Client: Which surface of the target does this binder cover?

Consultant: The target is the endoribonuclease YbeY from a Gammaproteobacteria bacterium. The 65-residue minibinder lies across strands bearing charged side chains, covers a hydrophobic stretch of loop and helix, and runs its tail toward a cluster of histidines. All structures and outcomes here come from computation, not from laboratory measurement.

Client: Here is the target sequence: MTMRLDLQQAVEAEDLPEEHDFQRWCEAALVAAGQETAVELTIRLCDNAEIQQLNRDFRGKDKPTNVLSFPFEALPIDPLQLLDAYAGDTAQLDLPLLGDIVMAPEVIAAEAQAQGKMLHDHFAHMSIHGVLHLLGYDHSKSTDAEAMERLEIDILHGLGIANPYNYIADSG

And here is the starting binder: MIEIKEIKFSISYNGRTKRLEISFDNGWKIIITFELGLKEIFLYDPNGKLKEYEETKTKKVYSSI

Structure prediction before any mutation:
């Protein structure tokens, strides 16, 4: 399985993960989800103002968020049908583009600090979460959310990262 | 009979727009662009004149919440 990552750094920040970190995390999610064909995806790291505008425009929520995932839908028609004289196969175009993930490192860093998580681990979780959304996983319903969370936990465990949905009971 | 001559992918400088260009042996072109859940489809005749336009948008954008 081959994944091409287009990593776009549109913000200046300290301690960002390197491209190979994002590559490793996203590939782990793709493998765990059973993705067999080569794909391309984009991760855009941007400031809070940009992600707030996107969150408002696409989700109606005028505030920054940590990550937004934009899956690409299948084309509603075969584009070749636009050309009346085309007599060749009506074969479906197989576009390898999975979608776009936009992340706000400032929000992610603030969350990691507030929740006592390693920054690296929180970026990994957000990246995997974003990839699963591009693959069609949804957490708007409780049963879907449980399935998605279990998969995230398993992927992160394989990467040596603790369950992000639990606190250790030792501290009480 | 019209056949596909070439298919090209490209990405804009700022990375936000991805472009698929399909060229036919009679000079017609179909261009498909992708940007943050928006797809646009353009049909150009051999003289570069826009003959058809279609668009679609992603049905849902997801967040961590």
């Amino acid at each position: 399985m081959t994944m091409r990552l287009d990593l776009q750094q549109a913000v200046e920040a300290e301690d960002l993960p390197e491209e190979h970190d994002f590559q490793r995390w996203c590939e782990a999610a793709l493998v765990a989800a059973g993705q067999e064909t080569a794909v391309e995806l984009t991760i855009r790291l941007c400031d809070n103002a940009e992600i707030q505008q996107l969150n408002r425009d696409f989700r109606g929520k005028d505030k920054p968020t940590n990550v937004l995932s934009f899956p690409f839908e299948a084309l509603p028609i075969d584009p070749l049908q636009l050309l009346d004289a085309y007599a060749g196969d009506t074969a479906q175009l197989d576009l390898p583009l999975l979608g776009d993930i936009v992340m706000a490192p400032e929000v992610i860093a603030a969350e990691a600090q507030a929740q006592g998580k390693m920054l690296h681990d929180h970026f990994a979780h957000m990246s995997i979460h974003g990839v699963l959304h591009l693959l069609g996983y949804d957490h708007s319903k409780s049963t879907d959310a449980e399935a998605m969370e279990r998969l995230e936990i398993d992927i992160l465990h394989g990467l040596g990262i603790a369950n992000p949905y639990n606190y250790i009971a030792d501290s009480g | 009979m019209i056949e596909i001559k070439e298919i090209k992918f490209s990405i804009s400088y700022n990375g936000r727009t991805k472009r698929l260009e399909i060229s036919f042996d009679n000079g017609w072109k179909i261009i498909i662009t992708f940007e943050l859940g928006l797809k646009e489809i353009f049909l150009y005749d051999p003289n570069g004149k826009l003959k058809e336009y279609e668009e679609t948008k992603t049905k849902k954008v997801y967040s961590s919440i």

What does I65E do at the binder's tip?

Consultant: I65 only grazes the target's H139. The variant ranks about level with the start, which is kept. Glutamate brushes the target's K63 and T65 instead, so this position probably contributes little with either side chain.

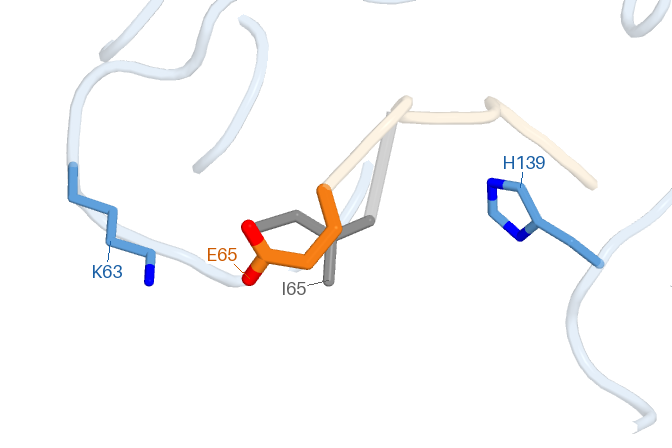
I65E near target K63 and H139, with the old side chain gray, the new one orange and target residues blue. The close-ups each come from a single predicted structure, whose polar contacts are dashed; the text counts only contacts that most of the models share.

Client: What about K39R?

Consultant: K39, on the binder's fourth strand, rests against the target's F72 and L75 and hydrogen-bonds to the backbone of E73. Arginine scores below the start, so lysine stays. The variant cannot be placed reliably on the target, which leaves the cause unclear.

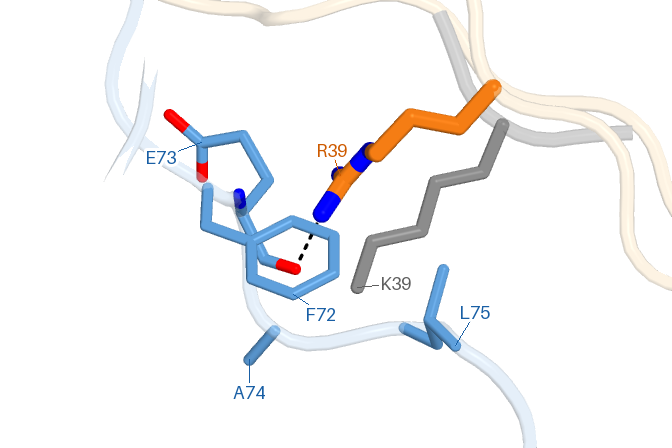
K39R with target F72, E73, A74 and L75.

Client: How does L36I fare?

Consultant: L36, in a binder loop, touches the target's F70 and D100, and its backbone hydrogen-bonds to D100. Predicted binding is essentially unchanged, and the mutation is set aside. Isoleucine also reaches the target's R44, L54 and V102, but the bond to D100 and some hydrogen bonds elsewhere disappear, so gains and losses may cancel.

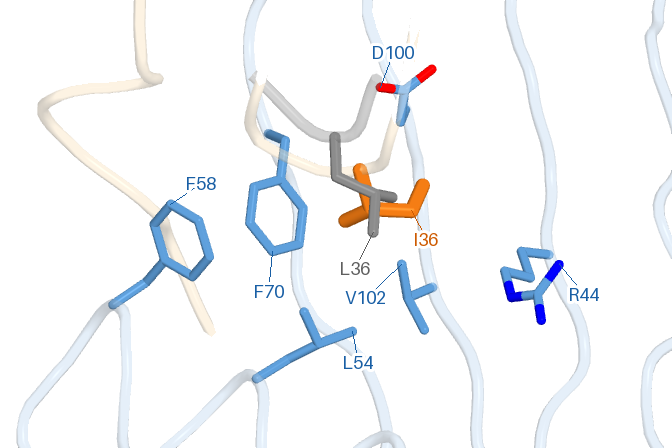
L36I among target R44, L54, F58, F70, D100 and V102.

Client: And E55M?

Consultant: E55, on the binder's fifth strand, has no lasting contact with the target. The variant ranks better and becomes the best design so far. Methionine makes no lasting contact either. Elsewhere, binder Y13 gains contacts with the target's D6 and E40, while binder K18 loses its salt bridge to D6. The benefit may be indirect; the local contacts don't explain it.

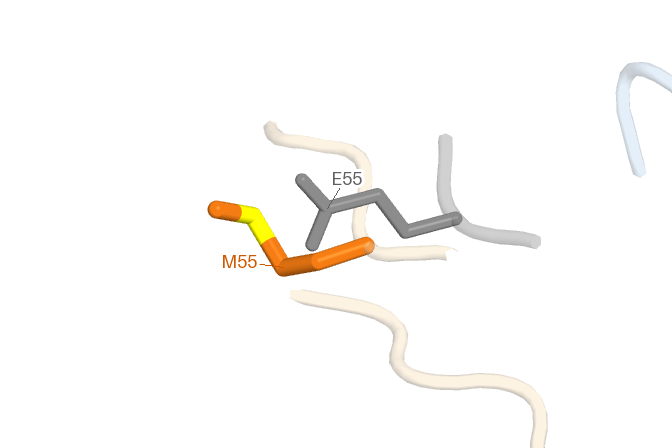
E55M, with no target residue near enough to draw.

Client: What happens with L36I on top of E55M?

Consultant: Here binder L36 touches the target's L54, F70, D100 and V102. The mutation is predicted to improve binding and is carried forward. Isoleucine keeps those partners and adds R44, while binder K18 forms salt bridges with the target's D6 and E40. Leucine's backbone bond to D100 is already gone in this background, so the swap may have less to lose. A neutral mutation can become useful once its surroundings change.

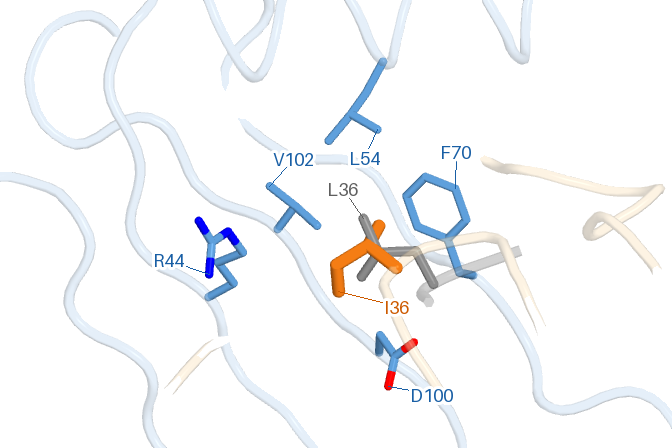
L36I beside target R44, L54, F70, D100 and V102.

Client: What about T58N/S63T, in the binder's tail?

Consultant: T58 touches the target's F70. S63 lies against the target's R59, and its backbone hydrogen-bonds to H139. The pair scores above the best design so far, and both mutations are kept.

N58 touches the target's F58, F70 and E73 and hydrogen-bonds to the backbone of P71. T63 keeps serine's contacts and adds hydrogen bonds to the target's T65 and the V67 backbone, with its own backbone also bonding to H129 and H133. Asparagine's longer polar reach and threonine's branched shape may seat the tail more firmly, though this variant cannot separate their effects.

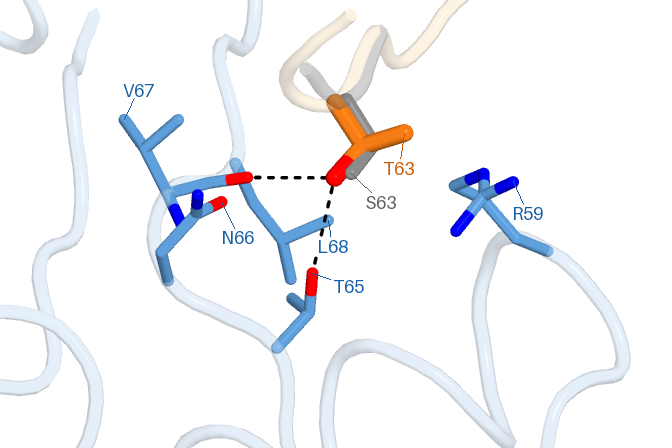
S63T with target R59, T65, N66, V67 and L68.

Client: What does reversing a charge with K59E do?

Consultant: Binder K59 uses its backbone to hydrogen-bond to the target's E73. The variant scores about the same and is not adopted. Glutamate keeps that bond, which probably explains the tolerance: a backbone contact needs no particular side-chain charge.

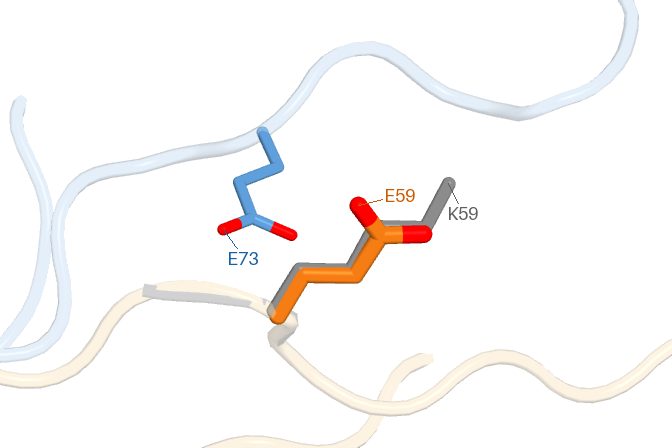
K59E next to target E73.

Client: And L20I, on the binder's second strand?

Consultant: L20 makes only glancing contact with the target's L93 and L95. This variant is expected to be a weaker binder, so leucine stays. Isoleucine settles against L95, but binder Y13 no longer rests on the target's R4 and D6, and binder I7 leaves the target's Y86. Branching close to the backbone may shift how the sheet sits.

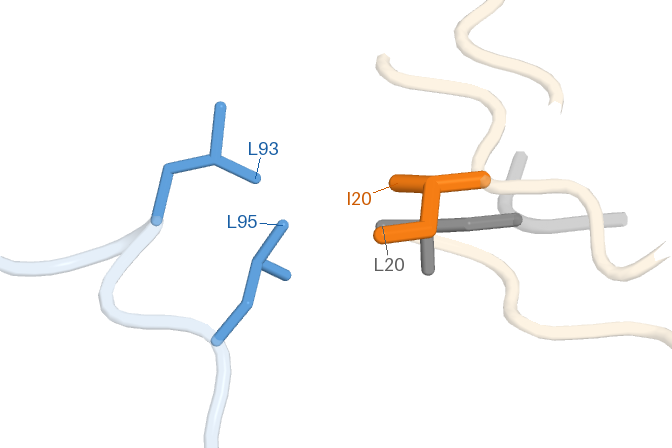
L20I near target L93 and L95.

Client: How about I41L?

Consultant: I41, on the binder's fourth strand, touches the target's L75 and P79. The ranking hardly moves, and isoleucine is retained. Leucine keeps P79 and trades L75 for L82, apparently exchanging one hydrophobic contact for a comparable one.

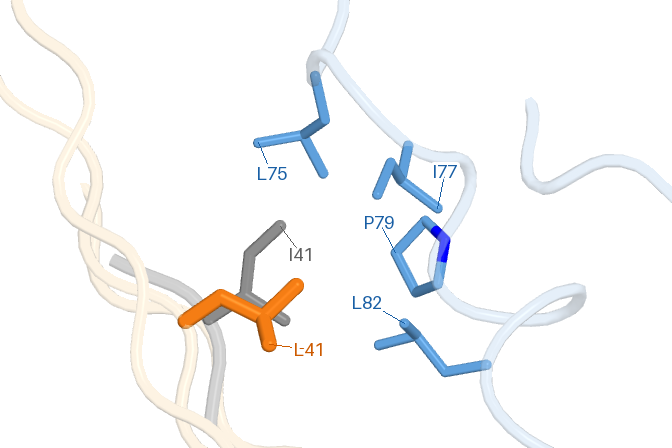
I41L with target L75, I77, P79 and L82.

Client: What comes of K18R?

Consultant: K18, on the binder's second strand, lies against the target's D6 and E40, forms salt bridges with both and hydrogen-bonds to T42. Arginine ranks far worse and is dropped. Both salt bridges survive, but the T42 bond and the close fit against E40 go, and binder Y13 loses its packing against the target's R4 and D6. The broad guanidinium group probably fits poorly where lysine's compact tip sits, despite having the same charge.

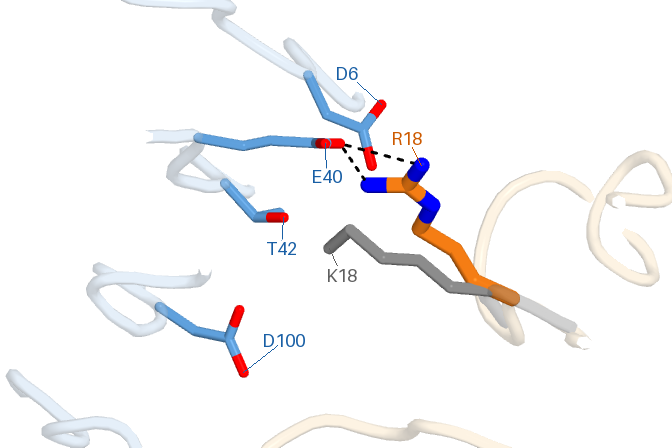
K18R among target D6, E40, T42 and D100.

Client: What about M1I/I32L?

Consultant: Binder M1 has no persistent partner, while I32, on the third strand, sits against the target's P79. Together the mutations are predicted to impair binding, and neither is kept. I1 still has no partner, and L32 meets the target's L75 instead of P79. Losing the proline contact is a plausible cause, but neither mutation is tested alone.

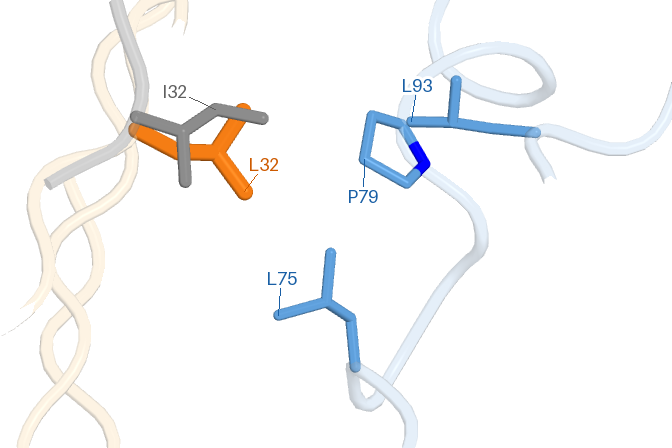
I32L near target L75, P79 and L93.

Client: And Y13V?

Consultant: Y13, on the binder's first strand, lies across the target's R4, D6 and E40 and hydrogen-bonds to R4 and E40. The variant scores far below the best design so far, so tyrosine stays. Valine holds no stable contact with the target, and new contacts at binder I2 do not compensate. This charged patch seems to suit a long, flat ring ending in a hydroxyl, and valine offers neither feature.

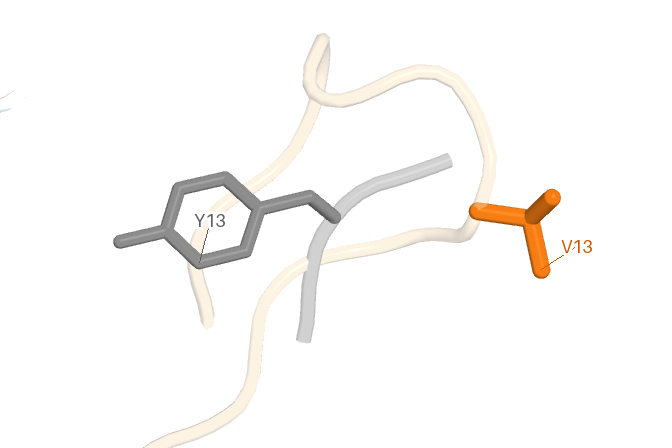
Y13V, with the old binder overlaid on the new pose and no target residue near enough to draw.

Client: How does L43F/T56Q do?

Consultant: L43, on the binder's fourth strand, touches the target's L82 and L83, and T56, on the fifth, touches P76. The pair ranks worse and is discarded. Both positions keep their partners, while F43 adds the target's P79 and Q56 hydrogen-bonds to the backbone of A74. However, binder I7 and Y13 lose contacts. One or both larger side chains may gain locally at the expense of the wider fit.

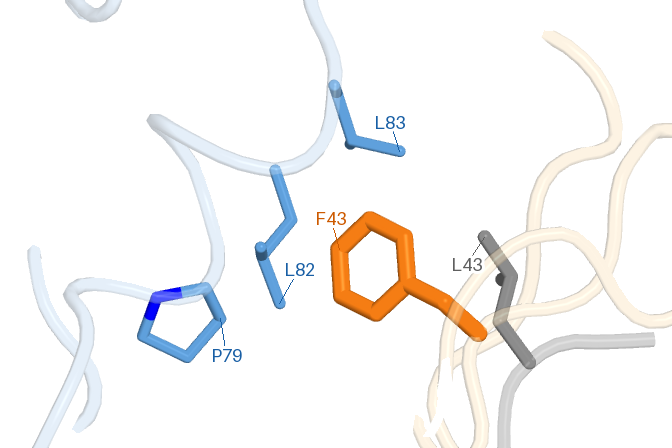
L43F against target P79, L82 and L83.

Client: What about K57R/N58T?

Consultant: Binder K57, on the fifth strand, skims the target's F58 and E73. Binder N58 touches both of those and F70, and bonds to the P71 backbone. A weaker binder is expected, so the pair is left out. R57 rests on the target's F58 and hydrogen-bonds to the D57 backbone. T58 keeps F70 and the P71 bond but loses F58 and E73. That is consistent with asparagine being useful here, although arginine or a shift in binder Y13 could also be responsible.

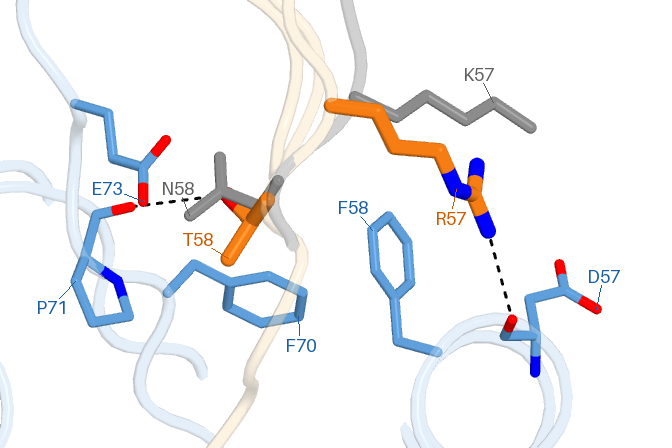
K57R/N58T with target D57, F58, F70, P71 and E73.

Client: What does I32T do?

Consultant: Binder I32 rests on the target's P79. Threonine is predicted to impair binding and is not kept. Smaller and more polar, it merely brushes the target's L75. Both replacements tried here lose P79, suggesting that isoleucine's shape matters as well as its hydrophobicity.

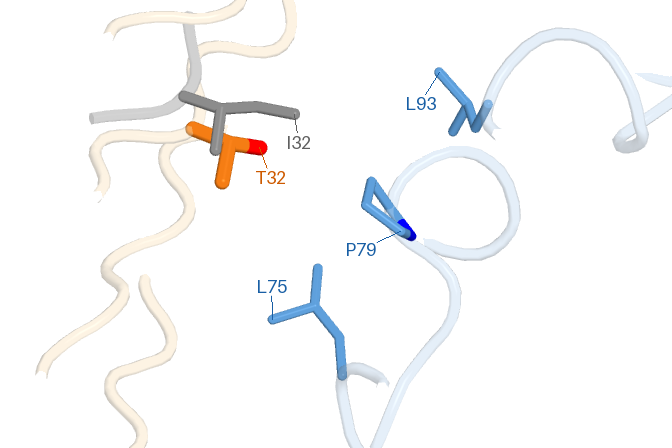
I32T near target L75, P79 and L93.

Client: And K57L/V61T?

Consultant: Binder K57 lightly touches the target's F58 and E73, while V61, in the tail, nestles among the target's F58, R59, L68 and F70. The variant scores below the best design so far and is dropped. L57 lies against F58, and T61 keeps all of valine's neighbors. Putting a hydroxyl in that largely hydrophobic pocket without a hydrogen-bond partner may be costly, though K57L could contribute too.

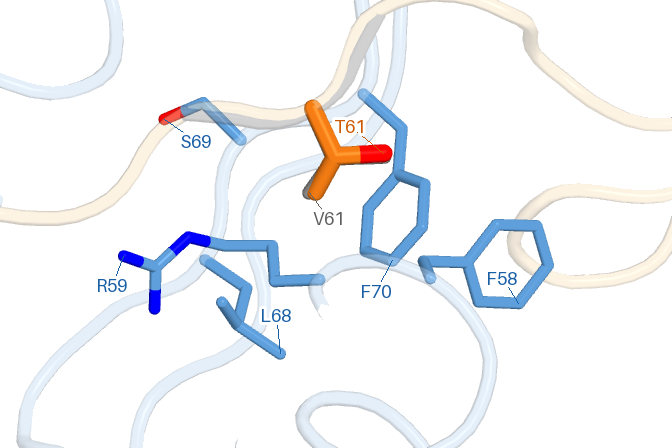
V61T among target F58, R59, L68, S69 and F70.

Client: Which design is best overall?

Consultant: The one carrying L36I/E55M/T58N/S63T. It ranks far better than the start, and its interface is predicted with confidence. Its sequence is: MIEIKEIKFSISYNGRTKRLEISFDNGWKIIITFEIGLKEIFLYDPNGKLKEYEMTKNKKVYTSI

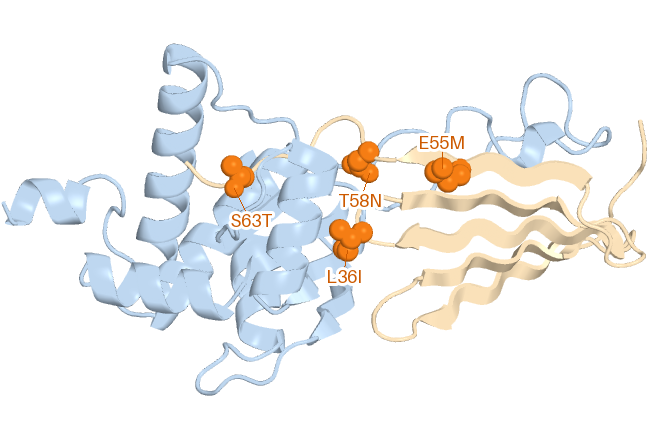
The final complex, with the target pale blue, the binder pale orange and the side chains changed by L36I/E55M/T58N/S63T as orange spheres.

Client: So what does this target want from a binder?

Consultant: Against the target's strand residues R4, D6, E40 and T42, the predictions favor tyrosine at binder position 13 and lysine at 18. Replacing either gives the largest predicted setbacks.

The target's hydrophobic stretch from F72 to L97 is covered by binder F24, W28, I30, I32, F34, I41 and L43. Isoleucine is preferred at 32, while 41 also accepts leucine. Nearby, the predictions favor leucine at 20, lysine at 39 and, with M55 present, isoleucine at 36.

In the binder's tail, they favor N58 and T63 together for hydrogen bonding, with nonpolar V61 in its pocket and Y62 pairing with the backbone of the target's S69. Positions 59 and 65 tolerate glutamate.

They argue against arginine at 18 or 39, a small side chain at 13, and threonine at 32 or, less certainly, 61. They also caution against gaining local contacts while loosening binder Y13 from the target's R4 and D6, a pattern shared by several lower-ranking variants.